Client: The target is a bacterial protein-tyrosine-phosphatase.

Target sequence: MSAVVPHRLLFVCTANICRSPMAEELARIYAEERGWLVEVKSAGTHAREGDEAAPNSKKAMAELGGDLSAHRSQAVSSELVAWADRILVMEIRHAQSIRDEFPEADQKIQMLGPFGGIMEIGDPYGSWIFKYRASRNEIQRCVEGLIDRLPPRLR

Starting binder: DAERIVREYASSDYEPLYRLYDKVRAEGYSSEEASDALKRVWASGSLDIELSFDDPSTTWRRR

Predicted structure:
Amino acid sequence: MSAVVPHRLLFVCTANICRSPMAEELARIYAEERGWLVEVKSAGTHAREGDEAAPNSKKAMAELGGDLSAHRSQAVSSELVAWADRILVMEIRHAQSIRDEFPEADQKIQMLGPFGGIMEIGDPYGSWIFKYRASRNEIQRCVEGLIDRLPPRLR
Amino acid sequence: DAERIVREYASSDYEPLYRLYDKVRAEGYSSEEASDALKRVWASGSLDIELSFDDPSTTWRRR
């Protein structure tokens, strides 16, 4: 049996209903294709507990064979921060929010966007489905870039 | 302006992302203005970003 421990990735946006659920599901799908080197979760800096993913996020992910129907929003917590090896944020303000509330997380926080060649991943909230598809495609590039750069975890 | 502050305080060493952001905020700009300034300066090719999983903090330097 392999002693390799998967990387634990926490994807964070504001409400945990639009962007970070898509990032979580895209990472799960891509990691399965690559032999499953990661464990993934998502959260929000200002999330309500228990909300479903946005309808357009669910639709955008279903188009790629993903499934967000079981997603329920959660706030960033000390338990999630302790669990994560890396905390991937969409915007600089998300990183600031986590740093302010969970100073111990500072060394784990990374911007997701640069892995796909952009700075920040914008919020599609309140837009038509084509904006969610654009956001999904952008997040997919970033997530794939991130996962492709993960070193093997060896014991 | 905010972009000038970013370019002025960037250094030849990699520094945490938040140092440049905090400098712009300290000059009285909003979080949105600080973020936009960083994005524009980076898009102009003036900043280089370290992408390292071994050192998880995002760091920036003047190109």

Consultant: All structures and binding effects here are computed predictions, not laboratory measurements.

Client: What happens if the binder takes Y to L at position 18, W to F at 42, D to E at 54 and W to H at 60?

Consultant: Predicted affinity holds level, so the start remains the running best. In the binder's second helix, L18 keeps the target's A95 but trades R99 for I109 and M111. In the third, F42 still covers target residues G117 to M119 and adds P114. Loop residue 54 stays marginal, while H60, on a strand, loses the target's M119. The pose also shifts, obscuring individual effects.

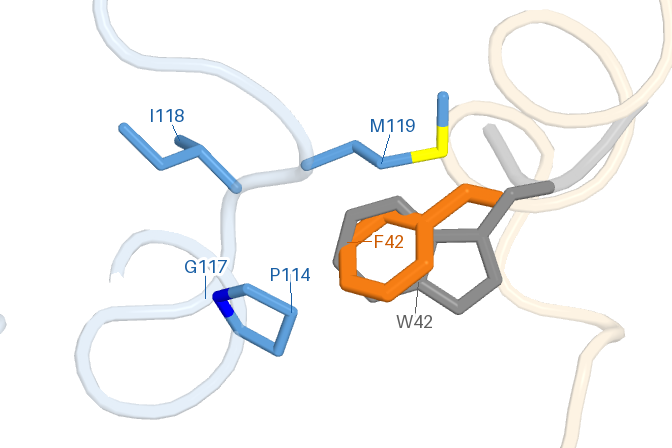
W to F at position 42 beside target P114, G117, I118 and M119, with the old side chain gray, the new orange and the target blue. The close-ups each come from a single predicted structure, whose polar contacts are dashed; the description keeps to bonds found in a majority of the models.

Client: How about Y to M at position 18 with S to A at 35?

Consultant: This mutant ranks higher and becomes the running best. Flexible M18 lies against the target's A95, R99 and now Q96. In the third helix, A35 rests on the target's I92, which serine only grazed, and binder Y21 gains a hydrogen bond to target Q96. Better nonpolar packing may explain the gain, though neither replacement is tested alone.

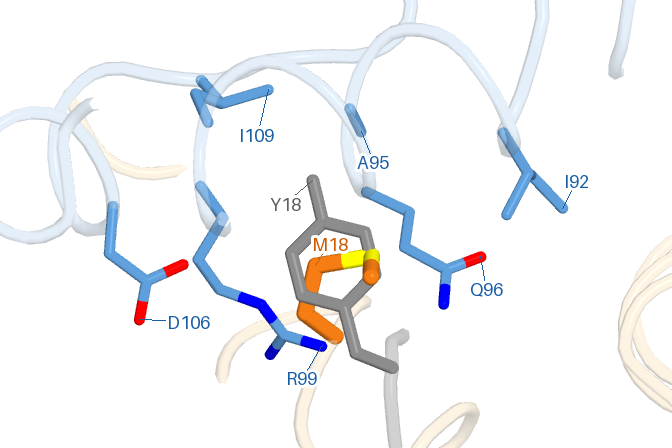
Y to M at position 18, near target A95, Q96 and R99.

Client: And S to N at position 52?

Consultant: Predicted affinity is essentially unchanged. This loop serine only brushes the target's R86, and asparagine finds no lasting partner, so little is at stake. S52 stays.

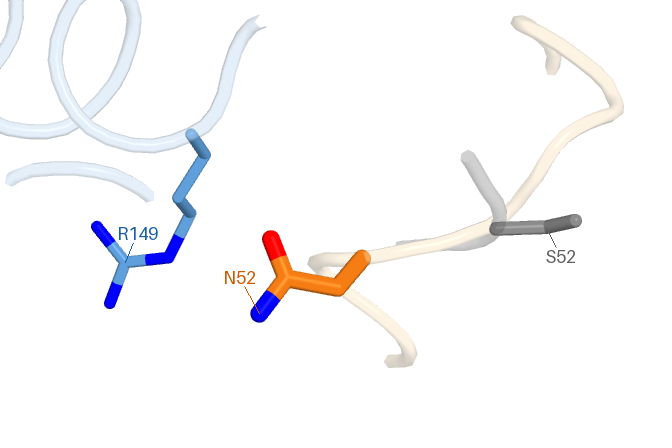
S to N at position 52 near target R149, with the old binder overlaid on the new pose.

Client: What does W to Y at position 42 do?

Consultant: It ranks about level, and W42 is kept. Tyrosine covers the same target loop residues, G117, I118 and M119, suggesting that a smaller aromatic ring suffices.

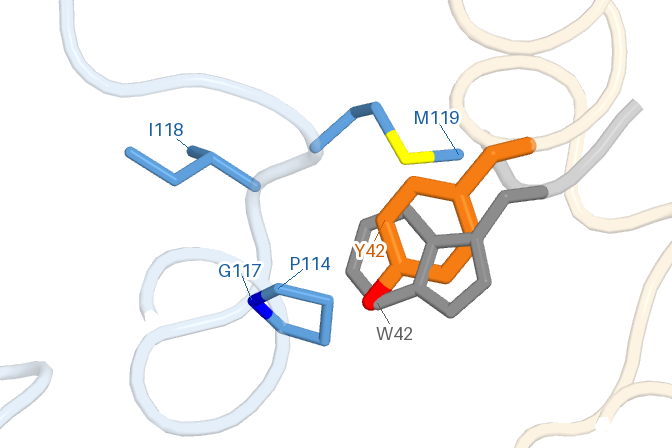
W to Y at position 42, beside target G117, I118 and M119.

Client: What about T to H at position 58?

Consultant: There is no real change in rank, so it is dropped. In the running best, this strand threonine only skims the target's I109 to M111, and histidine skims just Q110. Binder F53 picks up target R149, without evident benefit.

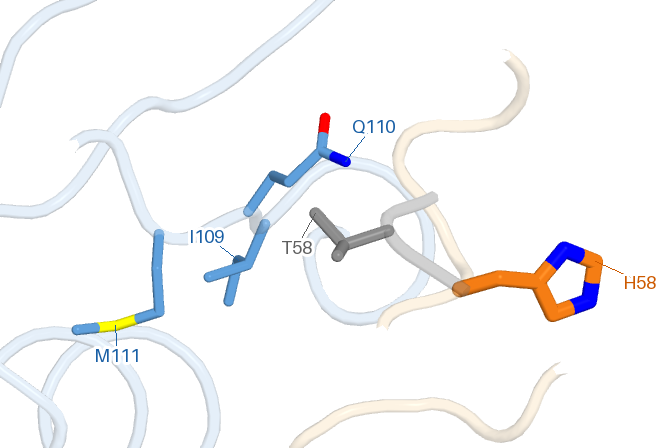
T to H at position 58, near target I109, Q110 and M111.

Client: And W to L at position 42?

Consultant: Predicted affinity falls, so tryptophan stays. Leucine holds the target's M119 but loses G117 and I118. Since tyrosine is tolerated, this patch probably wants a broad, flat ring, and hydrophobicity alone is not enough.

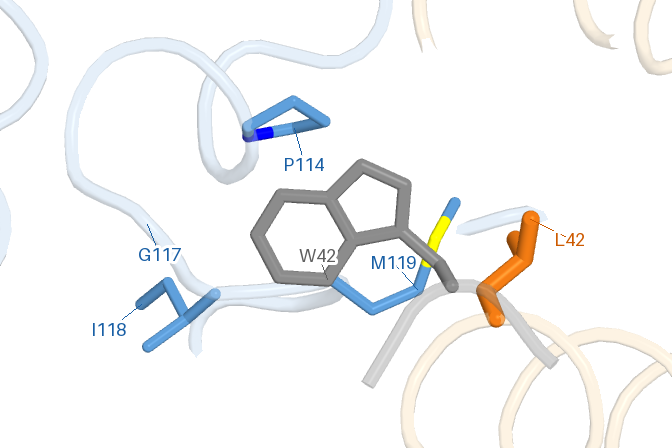
W to L at position 42, with target G117, I118 and M119.

Client: How does P to Y at position 56 fare?

Consultant: It ranks much the same and is not kept. The loop proline touches the target's K108 and hydrogen-bonds to Q110 through the backbone. Tyrosine spreads over D106, K108 and I109, while binder S52 takes up a bond to Q110, apparently an even trade.

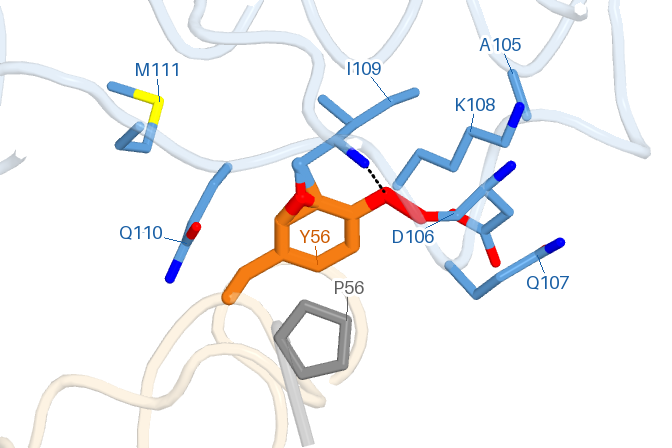
P to Y at position 56 near target D106, K108 and I109, with the old binder overlaid on the new pose.

Client: What about S to T at position 57?

Consultant: Predicted affinity rises, making this the running best. Threonine, with its extra methyl, settles against the target's Q107, which serine hardly reached. In the same loop, binder L51 gains a backbone hydrogen bond to target R149, and binder F53 regains target L9 and L146. The branched side chain may steady the loop.

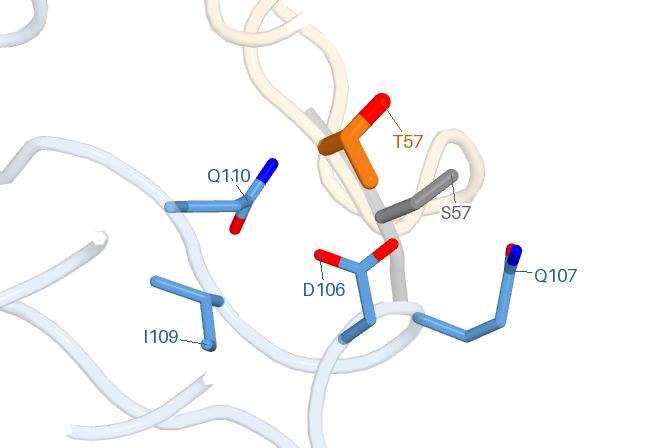
S to T at position 57, near target Q107 and Q110.

Client: And S to K at position 52?

Consultant: That mutant ranks lower and is discarded. Serine grazes the target's Q110, whereas K52 makes a backbone hydrogen bond to R86. However, binder L51 loses its bond to target R149, and binder F53 loses packing against target L9 and R86. Asparagine is tolerated, so lysine's length or positive charge may unsettle the loop near these arginines.

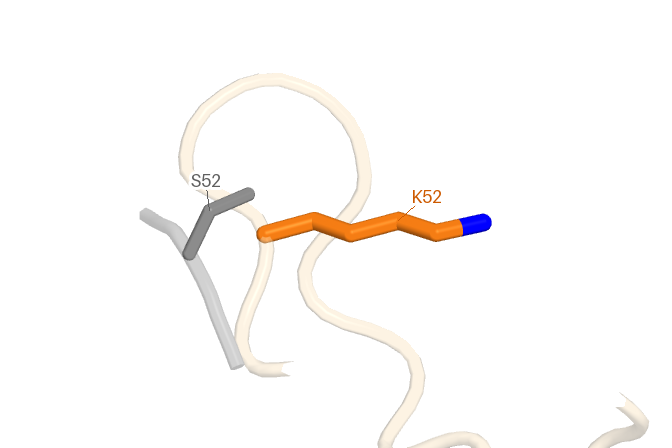
S to K at position 52, with no target residue close enough to draw.

Client: Suppose we combine K to V at position 39, L to P at 51, F to I at 53 and D to G at 55?

Consultant: Predicted affinity rises, and all four join the running best. In the third helix, V39 still lies against the target's M119 and E120 but gives up the salt bridge to E120. In the loop, P51 retains target P114 and F115 while losing the R149 bond. I53 covers less than phenylalanine, keeping R149, L150 and the backbone bond to R86. G55 preserves a backbone bond to Q110, and binder I49 gains target M119. These contacts do not readily explain the gain; proline and glycine might favor the loop's bound shape.

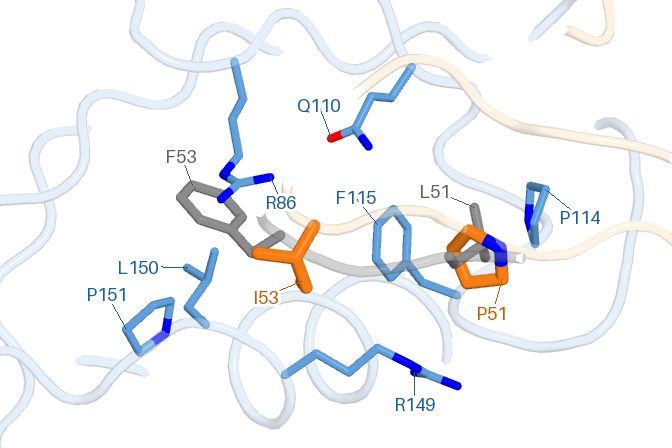
F to I at position 53 and L to P at 51, near target R86, P114, F115, R149 and L150.

Client: What about L to T at position 38, L to F at 47, I to R at 49 and P to N at 51?

Consultant: It ranks far lower, with no reliable pose, and is set aside. In the running best, helical L38 meets the target's I92, strand residue I49 meets P114 and M119, and P51 meets P114 and F115. L47 has no stable target contact. Putting polar or charged groups against these nonpolar surfaces is plausibly costly, but no single replacement can be blamed.

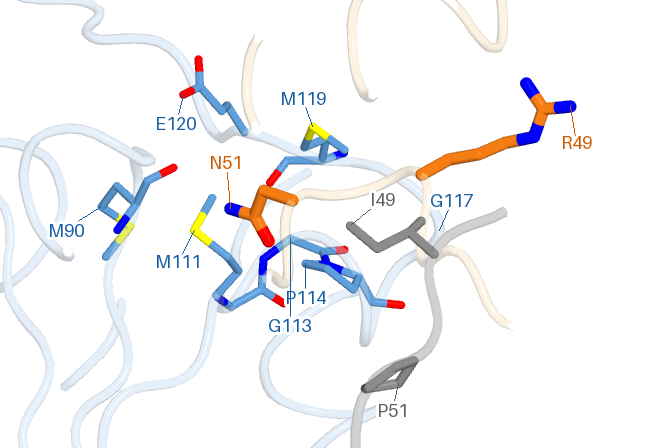
P to N at position 51 and I to R at 49 near target P114 and M119, with the mutant overlaid on the earlier pose.

Client: And Y to F at position 21 with L to V at 38?

Consultant: Predicted affinity barely moves, so neither is kept. In the second helix, F21 still contacts the target's I92 and Q96 but cannot hydrogen-bond to Q96. V38 still reaches I92. Nonpolar coverage seems to matter more than the hydroxyl.

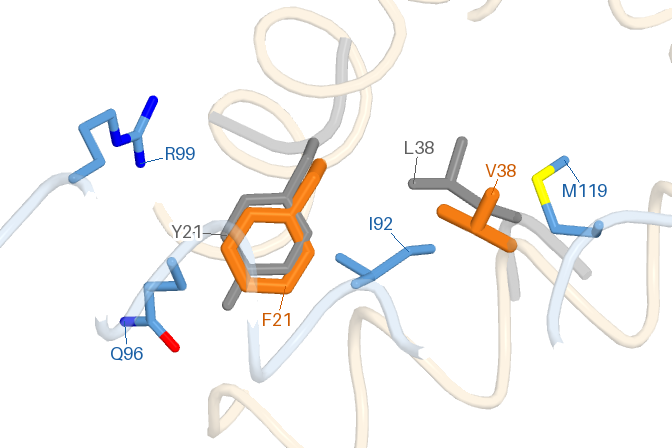
Y to F at position 21 and L to V at 38, around target I92 and Q96.

Client: How about V to E at position 39 with P to K at 56?

Consultant: The mutant ranks lower, leaving the running best in place. Valine's packing on the target's M119 and E120 gives way to a negative charge near E120. K56, like the proline, only skims the target, now including R86 and K108. Charge repulsion is a reasonable suspect, though the two effects cannot be separated.

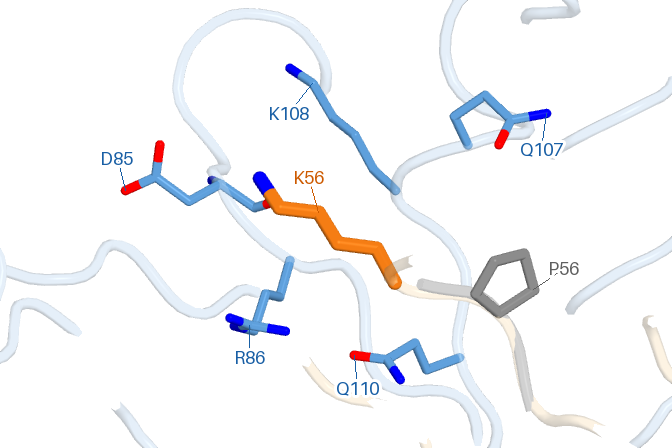
P to K at position 56 near target R86, Q107 and K108, with the old binder overlaid on the new pose.

Client: What of L to N at position 38, I to S at 53, D to E at 54 and P to E at 56?

Consultant: Predicted affinity falls sharply and no dependable pose emerges, so none is kept. Beforehand, L38 rests on the target's I92 and I53 on R149 and L150, while D54 and P56 contribute little contact. Losing both hydrophobic side chains is a likely, though unproven, cause.

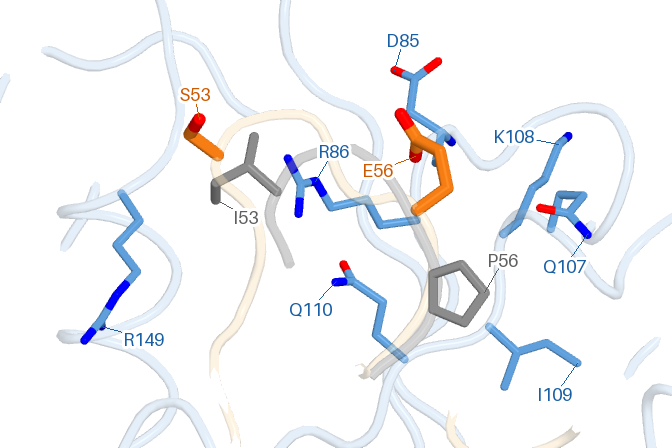
I to S at position 53 and P to E at 56, near target R86, Q110 and R149.

Client: And W to R at position 60?

Consultant: This ranks higher and becomes the running best. By now the tryptophan has no persistent target contact, nor does arginine, and binder Y21 loses its hydrogen bond to target Q96. The contacts leave the gain unexplained.

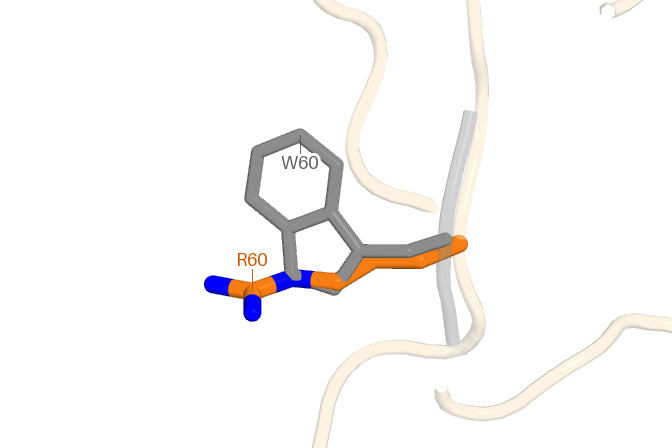
W to R at position 60, with no target residue close enough to draw.

Client: What about E to R at position 32 with S to K at 52?

Consultant: Predicted affinity drops steeply, the pose becomes uncertain, and both are rejected. In the running best, E32 in the third helix forms a salt bridge with the target's R93, and S52 a backbone bond to Q110. Arginine would presumably repel R93, but K52 ranks lower alone in an earlier design, so both may contribute.

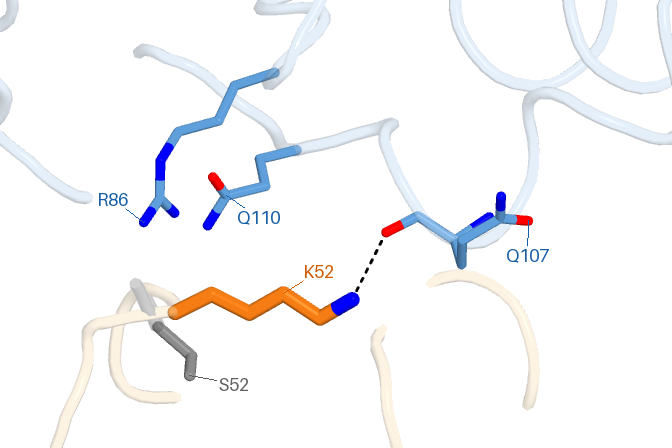
S to K at position 52, near target R86, Q107 and Q110.

Client: Which design is best overall?

Consultant: The one carrying M18, A35, V39, P51, I53, G55, T57 and R60. It ranks far higher than the start, with a confidently predicted interface.

Its sequence: DAERIVREYASSDYEPLMRLYDKVRAEGYSSEEAADALVRVWASGSLDIEPSIDGPTTTRRRR

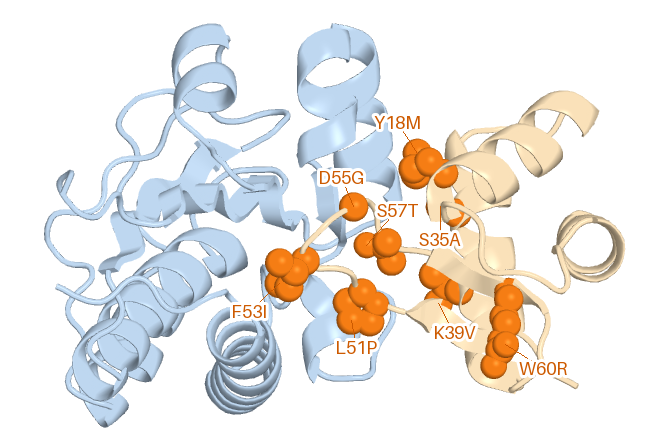
The final complex, target pale blue and binder pale orange, with side chains that differ from the start as orange spheres.

Client: So what does this target want from a binder?

Consultant: The predictions favor nonpolar packing flanked by complementary charges. Binder L17, M18, Y21, A35 and L38 cover the target's helix from I92 to R99, while acidic D22 and E32 pair with its R99 and R93. Position 42 favors an aromatic ring against target I118 and M119, with nonpolar V39, I49 and P51 covering the surrounding P114, F115 and M119.

In the binder's loop, the predictions favor hydrophobic I53 against target R149 and L150, threonine at 57, which ends up against target M111, and backbone hydrogen bonds to target R86 and Q110. They disfavor leucine at 42 and lysine at 52. Less certainly, since these come only in combinations, they argue against polar residues at 38, 49, 51 and 53, a negative charge facing the target's E120, and a positive charge facing its R93.